The starting design is a 119-residue nanobody that meets its target, an acyl-CoA thioesterase from Cyanophyceae, with all three CDR loops. Every structure and every binding outcome here is a computational prediction, not a measurement. Residues are numbered sequentially along each chain, not by an antibody scheme.

Target sequence: MTHPFQVSLSIQVKTYDTDYAGVVSNLVYLRWLEDLRLALLDAYFPLQGQLAQGYTPVLRRTEIDYRRPVRLFDPVIGRMWLPKISHMKWYISAEFEVEGSLVATAEQVGAFLDLNTWKPIPVPPDFARGFSSLKSE

Starting nanobody: QVQLQESGGGLVQAGGSLRLSCAASGSGVFLVNAGWYRQAPGKLRELVAAIKFSGKTNYADSVKGRFTISRDNAKNTVYLQMNSLKAEDTAVYYCNARAIASLLPGAYWGQGTQVTVSS

Modelled complex:
């Protein structure tokens, strides 16, 4: 089942992502979430186009639920999607799996910033239109 | 983490020119608004020039017509071209910028670069 604006990445666990027992650090998930967000933007809401319009998404909150430890050589798959927007905010959800088992989940919330005024703005109409158009598929 | 690195300062004769650069570094960083400030010994730090993301510029009256601020967004770099330098331009010049890295907005200062204008 595909979520709206879903992206998936195969994630290679690096030796520097783990402690010397081979367990992935909790902070590494923030880097994995960043990689997924960049993939989502590239696929559905190109950042360069948003900057040309004079705005950018900005992150305000992250929640992560660590369900199982991840180890060096585990084949990690990350998925991220954009289930909804509101007047002022965007919402993303993410899941991390190893061999079909869910190892972590995350939620992130953010807003849009006007690049010239440096102030928050409502979800831009171009972004909202893209969201509504693709979600109806 | 975002860092601003100034360069291009030094000693120059009155009437000469210098070009200052301020490069932003950091994963996924881009500059939004930037400016140059200067501080001479015993004086308050003052705005010299600013440039917005749109390219709009603003200058202190004391430097208008002599200094030009510009930006190269592909290099995350802001420049200050300083022409017709005067002794009163002697100061430490600081880059200040608002930037976004990994969707996190922030405001940053460089460490400063010395400009000395000899008569």

In CDR1, F30 rests on target L51 and T56, and V32 on target L115 and W118. In CDR2, F53 lies against target L51 and L115, while S54 hydrogen-bonds to target N116. CDR3 sets R98, I100 and P105 against target W118, with P105 also reaching target V58, and S102 hydrogen-bonds to target E34. Its L103 touches target R37, P57 and V58 and forms a backbone-to-backbone hydrogen bond with target L59. Each mutant is built on the incumbent, the best design so far, and compared with it.

The F53V, I100D mutant is set against the incumbent, and its predicted binding is far inferior. No reliable pose emerges. Valine probably falls short of target L51 and L115, where the phenyl ring lay, and aspartate brings a charge to the hydrophobic contact with target W118. Either could be responsible.

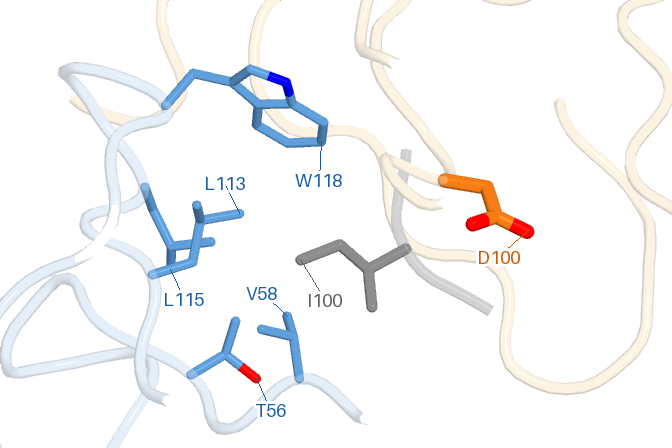
I100D overlaid on the earlier pose near target V58, L115 and W118, with the old side chain gray, the new one orange and target residues blue. Dashes in these pictures mark polar contacts in a single prediction; some don't hold up in repeat predictions, and the text doesn't count them.

Think of S54T as a predicted downgrade. Serine hydrogen-bonds to target N116 through both backbone and side chain, whereas threonine only grazes it. The added methyl group may disturb the geometry these bonds need, and a new bond from the binder's S102 backbone to target R37 does not compensate.

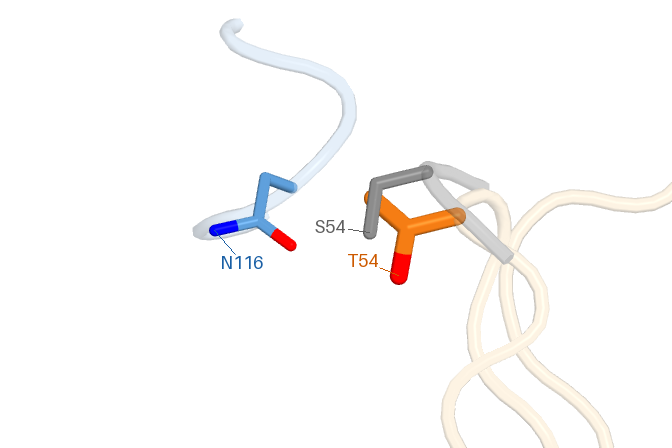
S54T beside target N116.

For S54T with P105A, the predicted verdict is destabilizing for binding. The bonds to target N116 disappear again, and alanine keeps proline's contact with target W118 but loses target V58. Since S54T is unfavorable alone, the cost of P105A is unclear.

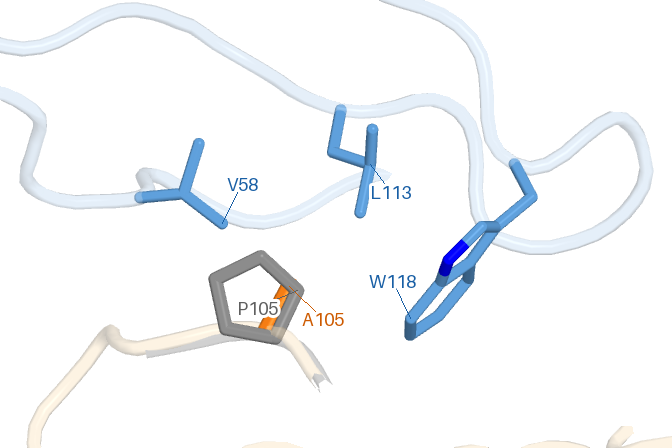
P105A with target V58, L113 and W118.

Following L103I, the nanobody is expected to bind much more weakly. The model can no longer place it with confidence. Isoleucine is as large and hydrophobic as leucine but branches next to the backbone, which may spoil the fit against target R37, P57 and V58 or the backbone bond to target L59.

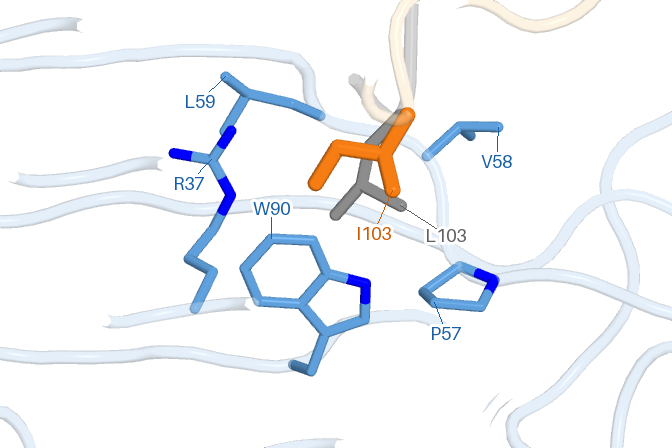
L103I among target R37, P57, V58 and L59.

When V32I and N33L are applied, modelled binding weakens. Isoleucine touches the same target L115 and W118 as valine. Leucine trades asparagine's faint contact with target L115 and N116 for packing on W118, and the binder's S102 backbone gains a bond to target R37. The contacts do not explain the decline, though crowding is possible.

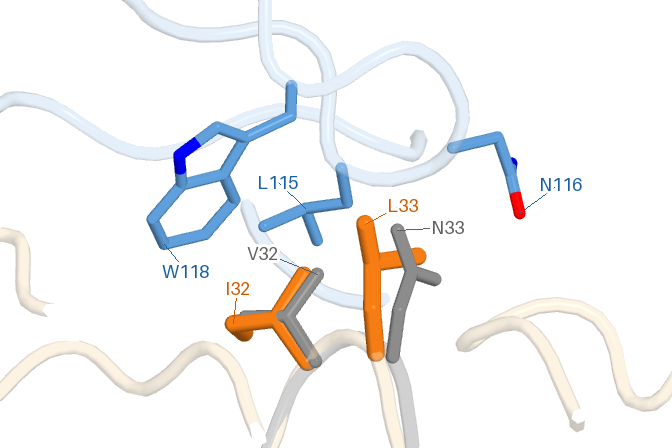
V32I and N33L near target L115, N116 and W118.

Compared with the incumbent, I100A with P105N is computed to be a far poorer binder. Its pose is unresolved. Both original residues cover target W118, so shortening one and making the other polar plausibly strips hydrophobic cover from the indole ring. Losing proline may also loosen CDR3.

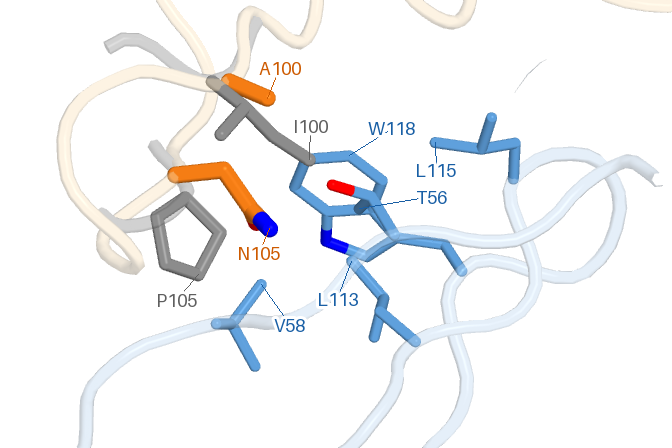
P105N and I100A overlaid on the earlier pose near target V58, L113 and W118.

G106E counts as a major predicted downgrade. Glycine only brushes target W118, yet the mutant has no dependable pose, so lost contacts say little. The loop may need glycine's backbone freedom, or may tolerate a charge poorly here.

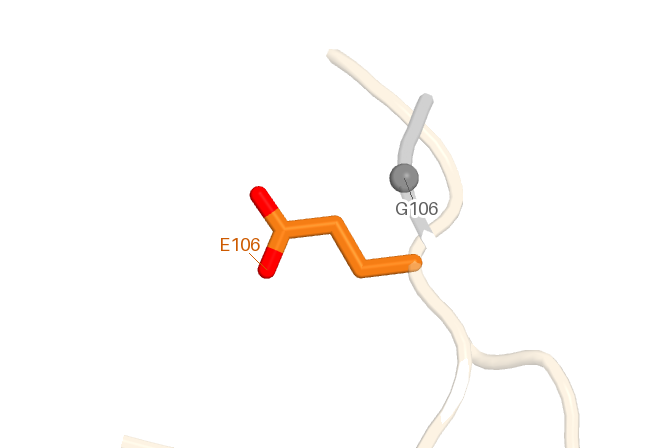
G106E, with no target residue near enough to draw.

The computed verdict on F53S with R98H is strongly destabilizing for binding. No convincing complex forms in the model. Serine cannot supply phenylalanine's nonpolar surface to target L51 and L115, and histidine lacks the reach of the arginine lying on target W118. Their effects cannot be separated.

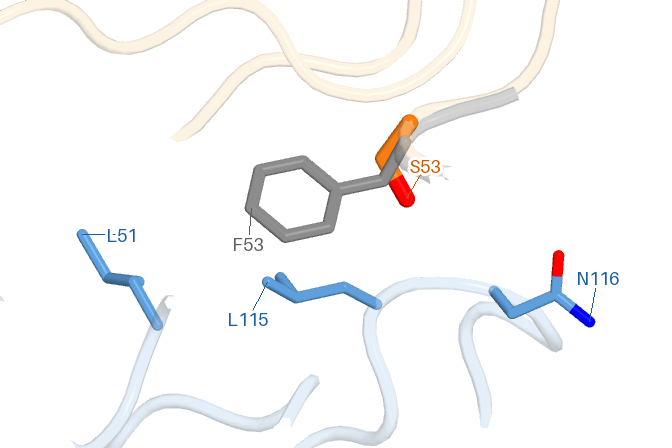
F53S near target L51, L115 and N116.

After I100V and L103R, predicted binding is much weaker. Where the mutant sits is uncertain. Valine trims the side chain that meets target W118, while arginine puts a positive charge where leucine touches target R37, P57 and V58. Repulsion from R37 is a plausible cause, but this pair cannot establish it.

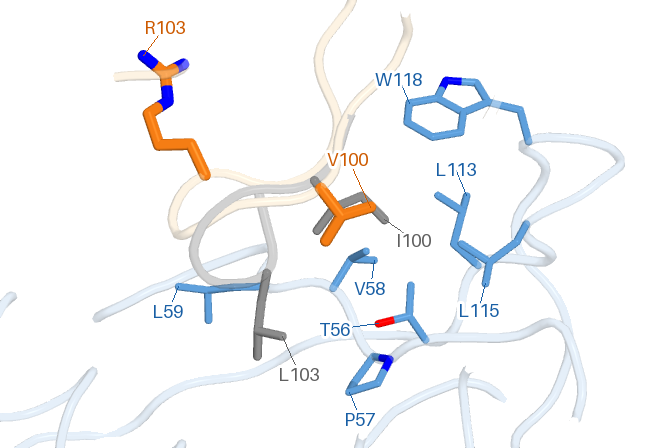
L103R and I100V overlaid on the earlier pose near target P57, V58, L59 and W118.

With N33R and P105S in place, the modelled interaction weakens sharply. There is no trustworthy pose. Arginine adds bulk and charge where asparagine just skims target L115 and N116, and serine removes the proline ring from target V58 and W118. Either change might unsettle the interface.

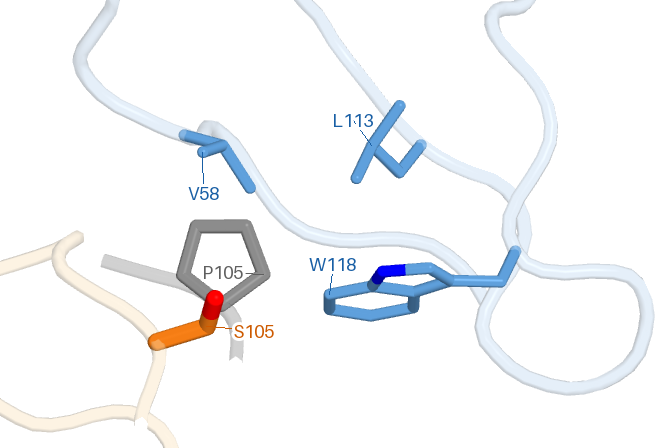
P105S with target V58, L113 and W118.

Set against the incumbent, the V32A mutant has superior predicted binding. Alanine still touches target L115 and W118. The binder's N33 now hydrogen-bonds to the backbone of target N116, and its F53 gains both contact with target G54 and a backbone bond to N116. The smaller side chain seems to let its neighbors settle closer. This mutant becomes the incumbent.

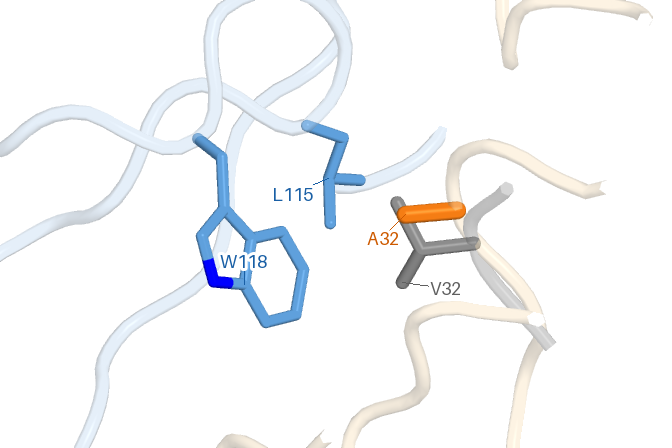
V32A against target L115 and W118.

Think of I100V with S102G as a predicted upgrade. Valine holds on to target W118 but loses the contact isoleucine makes with target T56 in the incumbent. Glycine exchanges serine's bond to target E34 for a backbone bond to target R37, perhaps helped by its flexibility. Neither replacement can be credited alone, but valine's acceptability here points to L103R as the earlier problem. Both carry forward.

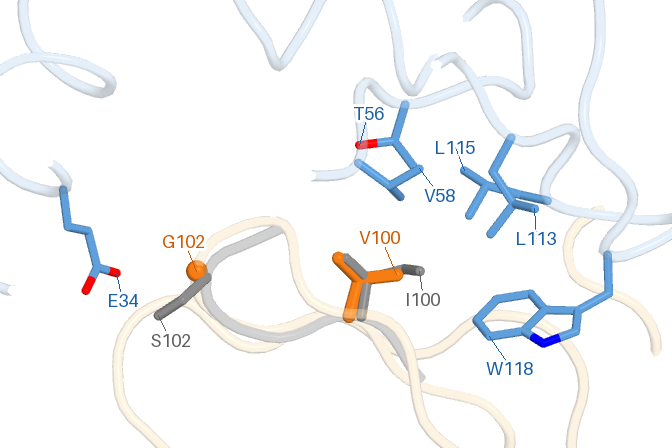
I100V and S102G near target E34, T56, V58 and W118.

For G28N with L103F, the predicted verdict is stabilizing for binding. Asparagine hydrogen-bonds to target E34 from a position that had no steady contact. The incumbent's leucine touches target P57 and V58, whereas phenylalanine spans P57 and the helical target residues E34, R37, L38 and L41, preserving the backbone bond to target L59. The binder's V100 also reaches target T56. The ring appears to fill the space between helix and strand, although the gain belongs to the pair. Both join the incumbent.

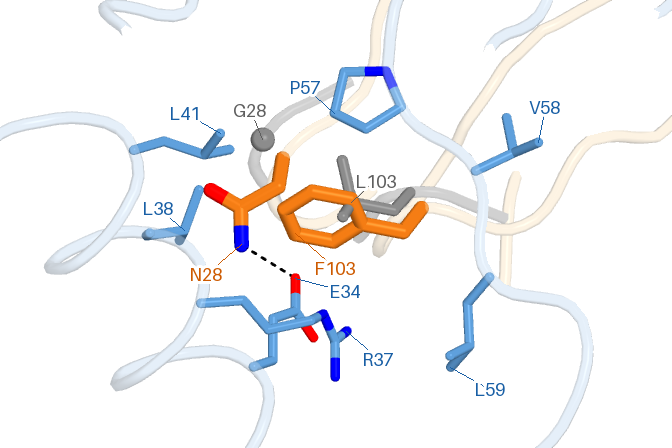
L103F and G28N with target E34, R37, L38, L41 and P57.

Following G102D and L104Y, the nanobody is expected to bind more weakly. Glycine lightly touches target E34 and R37, while aspartate presses its negative charge close to that of E34. Tyrosine contacts target L59 as leucine does, so charge repulsion is the likelier explanation.

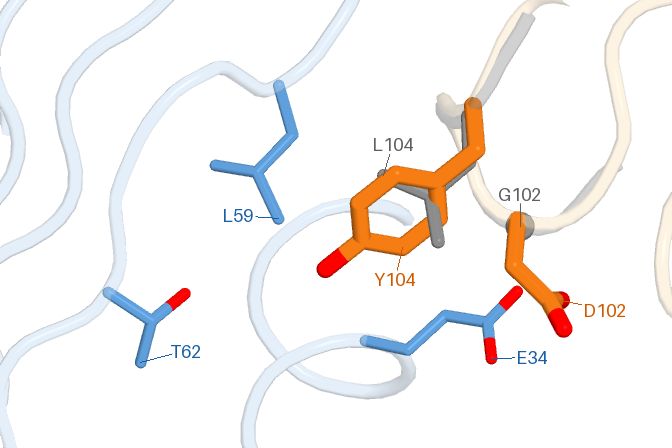
G102D and L104Y near target E34, L59 and T62.

When N28F and F103L are applied, computed binding weakens. Phenylalanine at 28 finds target L38 but gives up the hydrogen bond to target E34. Leucine at 103 retreats from the helix to target P57 and V58, still bonded to L59. A bond from the binder's G102 backbone to target R37 returns, but apparently does not offset these losses.

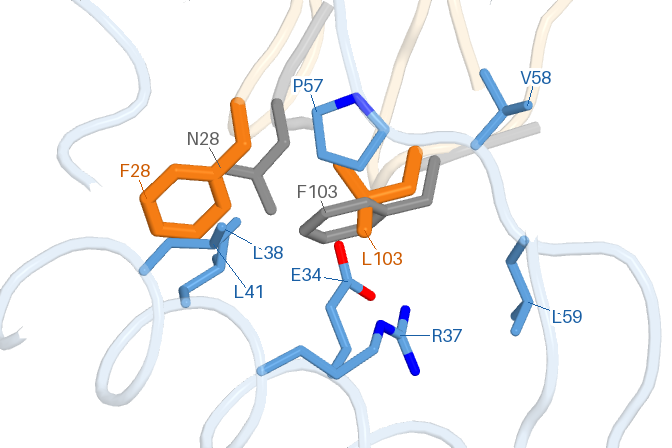
F103L and N28F with target E34, L38, L41, P57 and V58.

The F103Y, G106S mutant is far inferior to the incumbent in predicted binding. Tyrosine keeps the backbone bond to target L59 but shifts its packing from target E34 and L38 toward V58 and L59. Serine, like glycine, hardly touches target W118, and the binder's N33 stops packing against target N116. The tyrosine hydroxyl may fit poorly among nonpolar residues, though losing glycine could also matter.

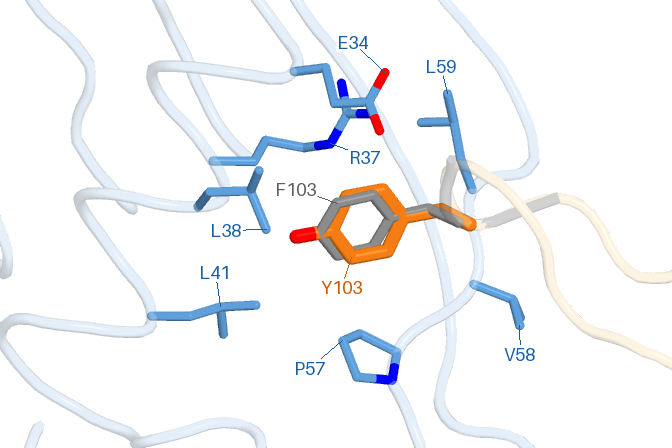
F103Y among target E34, R37, L38, L41, V58 and L59.

F103Y with L104Y amounts to a large predicted downgrade. The ring at 103 shifts in the same way, tyrosine at 104 loses leucine's contact with target L59, and the binder's N33 again loses its packing on target N116. F103Y is the shared suspect in this mutant and the previous one, although neither isolates it.

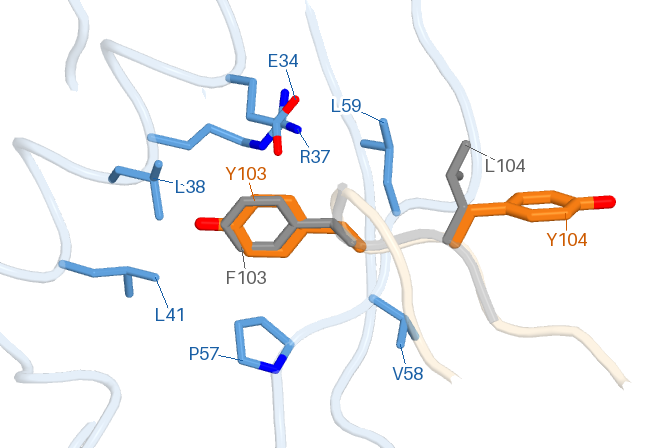
F103Y and L104Y near target R37, L41, P57, V58 and L59.

For the binder's K56S, the predicted verdict is roughly neutral. Neither lysine nor serine at this CDR2 position makes steady contact with the target, which probably explains the indifference. The incumbent keeps its lysine.

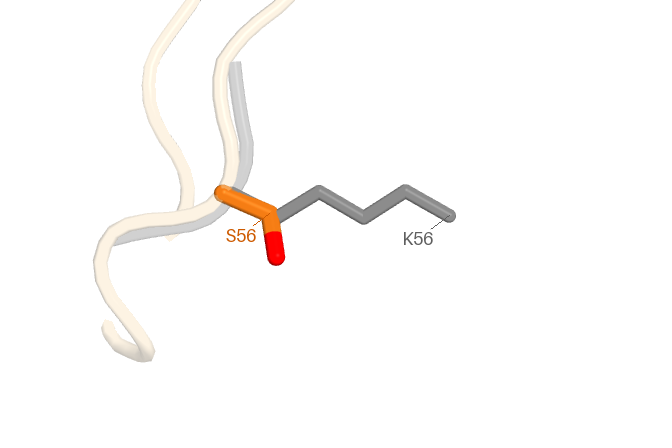
K56S, with no target residue close enough to show.

The best design overall carries G28N, V32A, I100V, S102G and L103F. Its interface is modelled with confidence, and its predicted binding is far better than that of the starting nanobody.

Final nanobody: QVQLQESGGGLVQAGGSLRLSCAASGSNVFLANAGWYRQAPGKLRELVAAIKFSGKTNYADSVKGRFTISRDNAKNTVYLQMNSLKAEDTAVYYCNARAVAGFLPGAYWGQGTQVTVSS

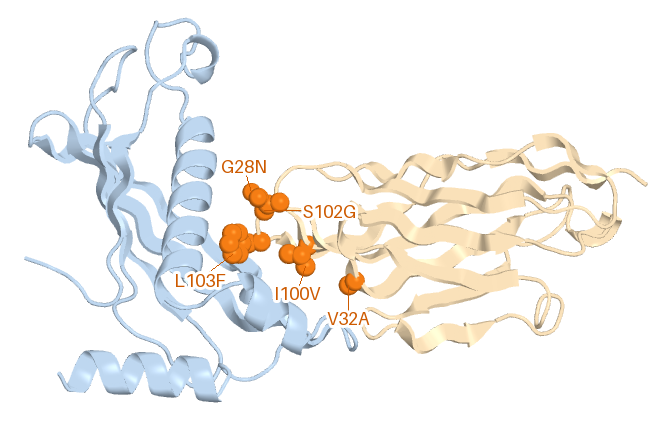
The whole final complex, with the target pale blue, the binder pale orange and side chains that differ from the start as orange spheres.

The predictions favor a binder that covers this target's hydrophobic surface with closely fitted side chains. Around target W118, that means a small A32, a compact V100, the ring of P105 and the long side chain of R98. The binder's F30 and F53 supply aromatic cover for target L51, reaching target L47 and L115 respectively. Position 103 does best with phenylalanine, spanning the target's helix and strand while its backbone bonds to target L59, which the binder's L104 also touches. Small polar residues supply hydrogen bonds: N28 to target E34, and N33 and S54 to target N116. Glycine is favored at binder positions 102 and 106.

The predictions argue most directly against isoleucine at binder position 103, threonine at 54 and glutamate at 106. Evidence from paired replacements also discourages arginine or tyrosine at 103, a negative charge beside target E34, shrinking F53, and polar residues in place of the nonpolar ones covering target W118.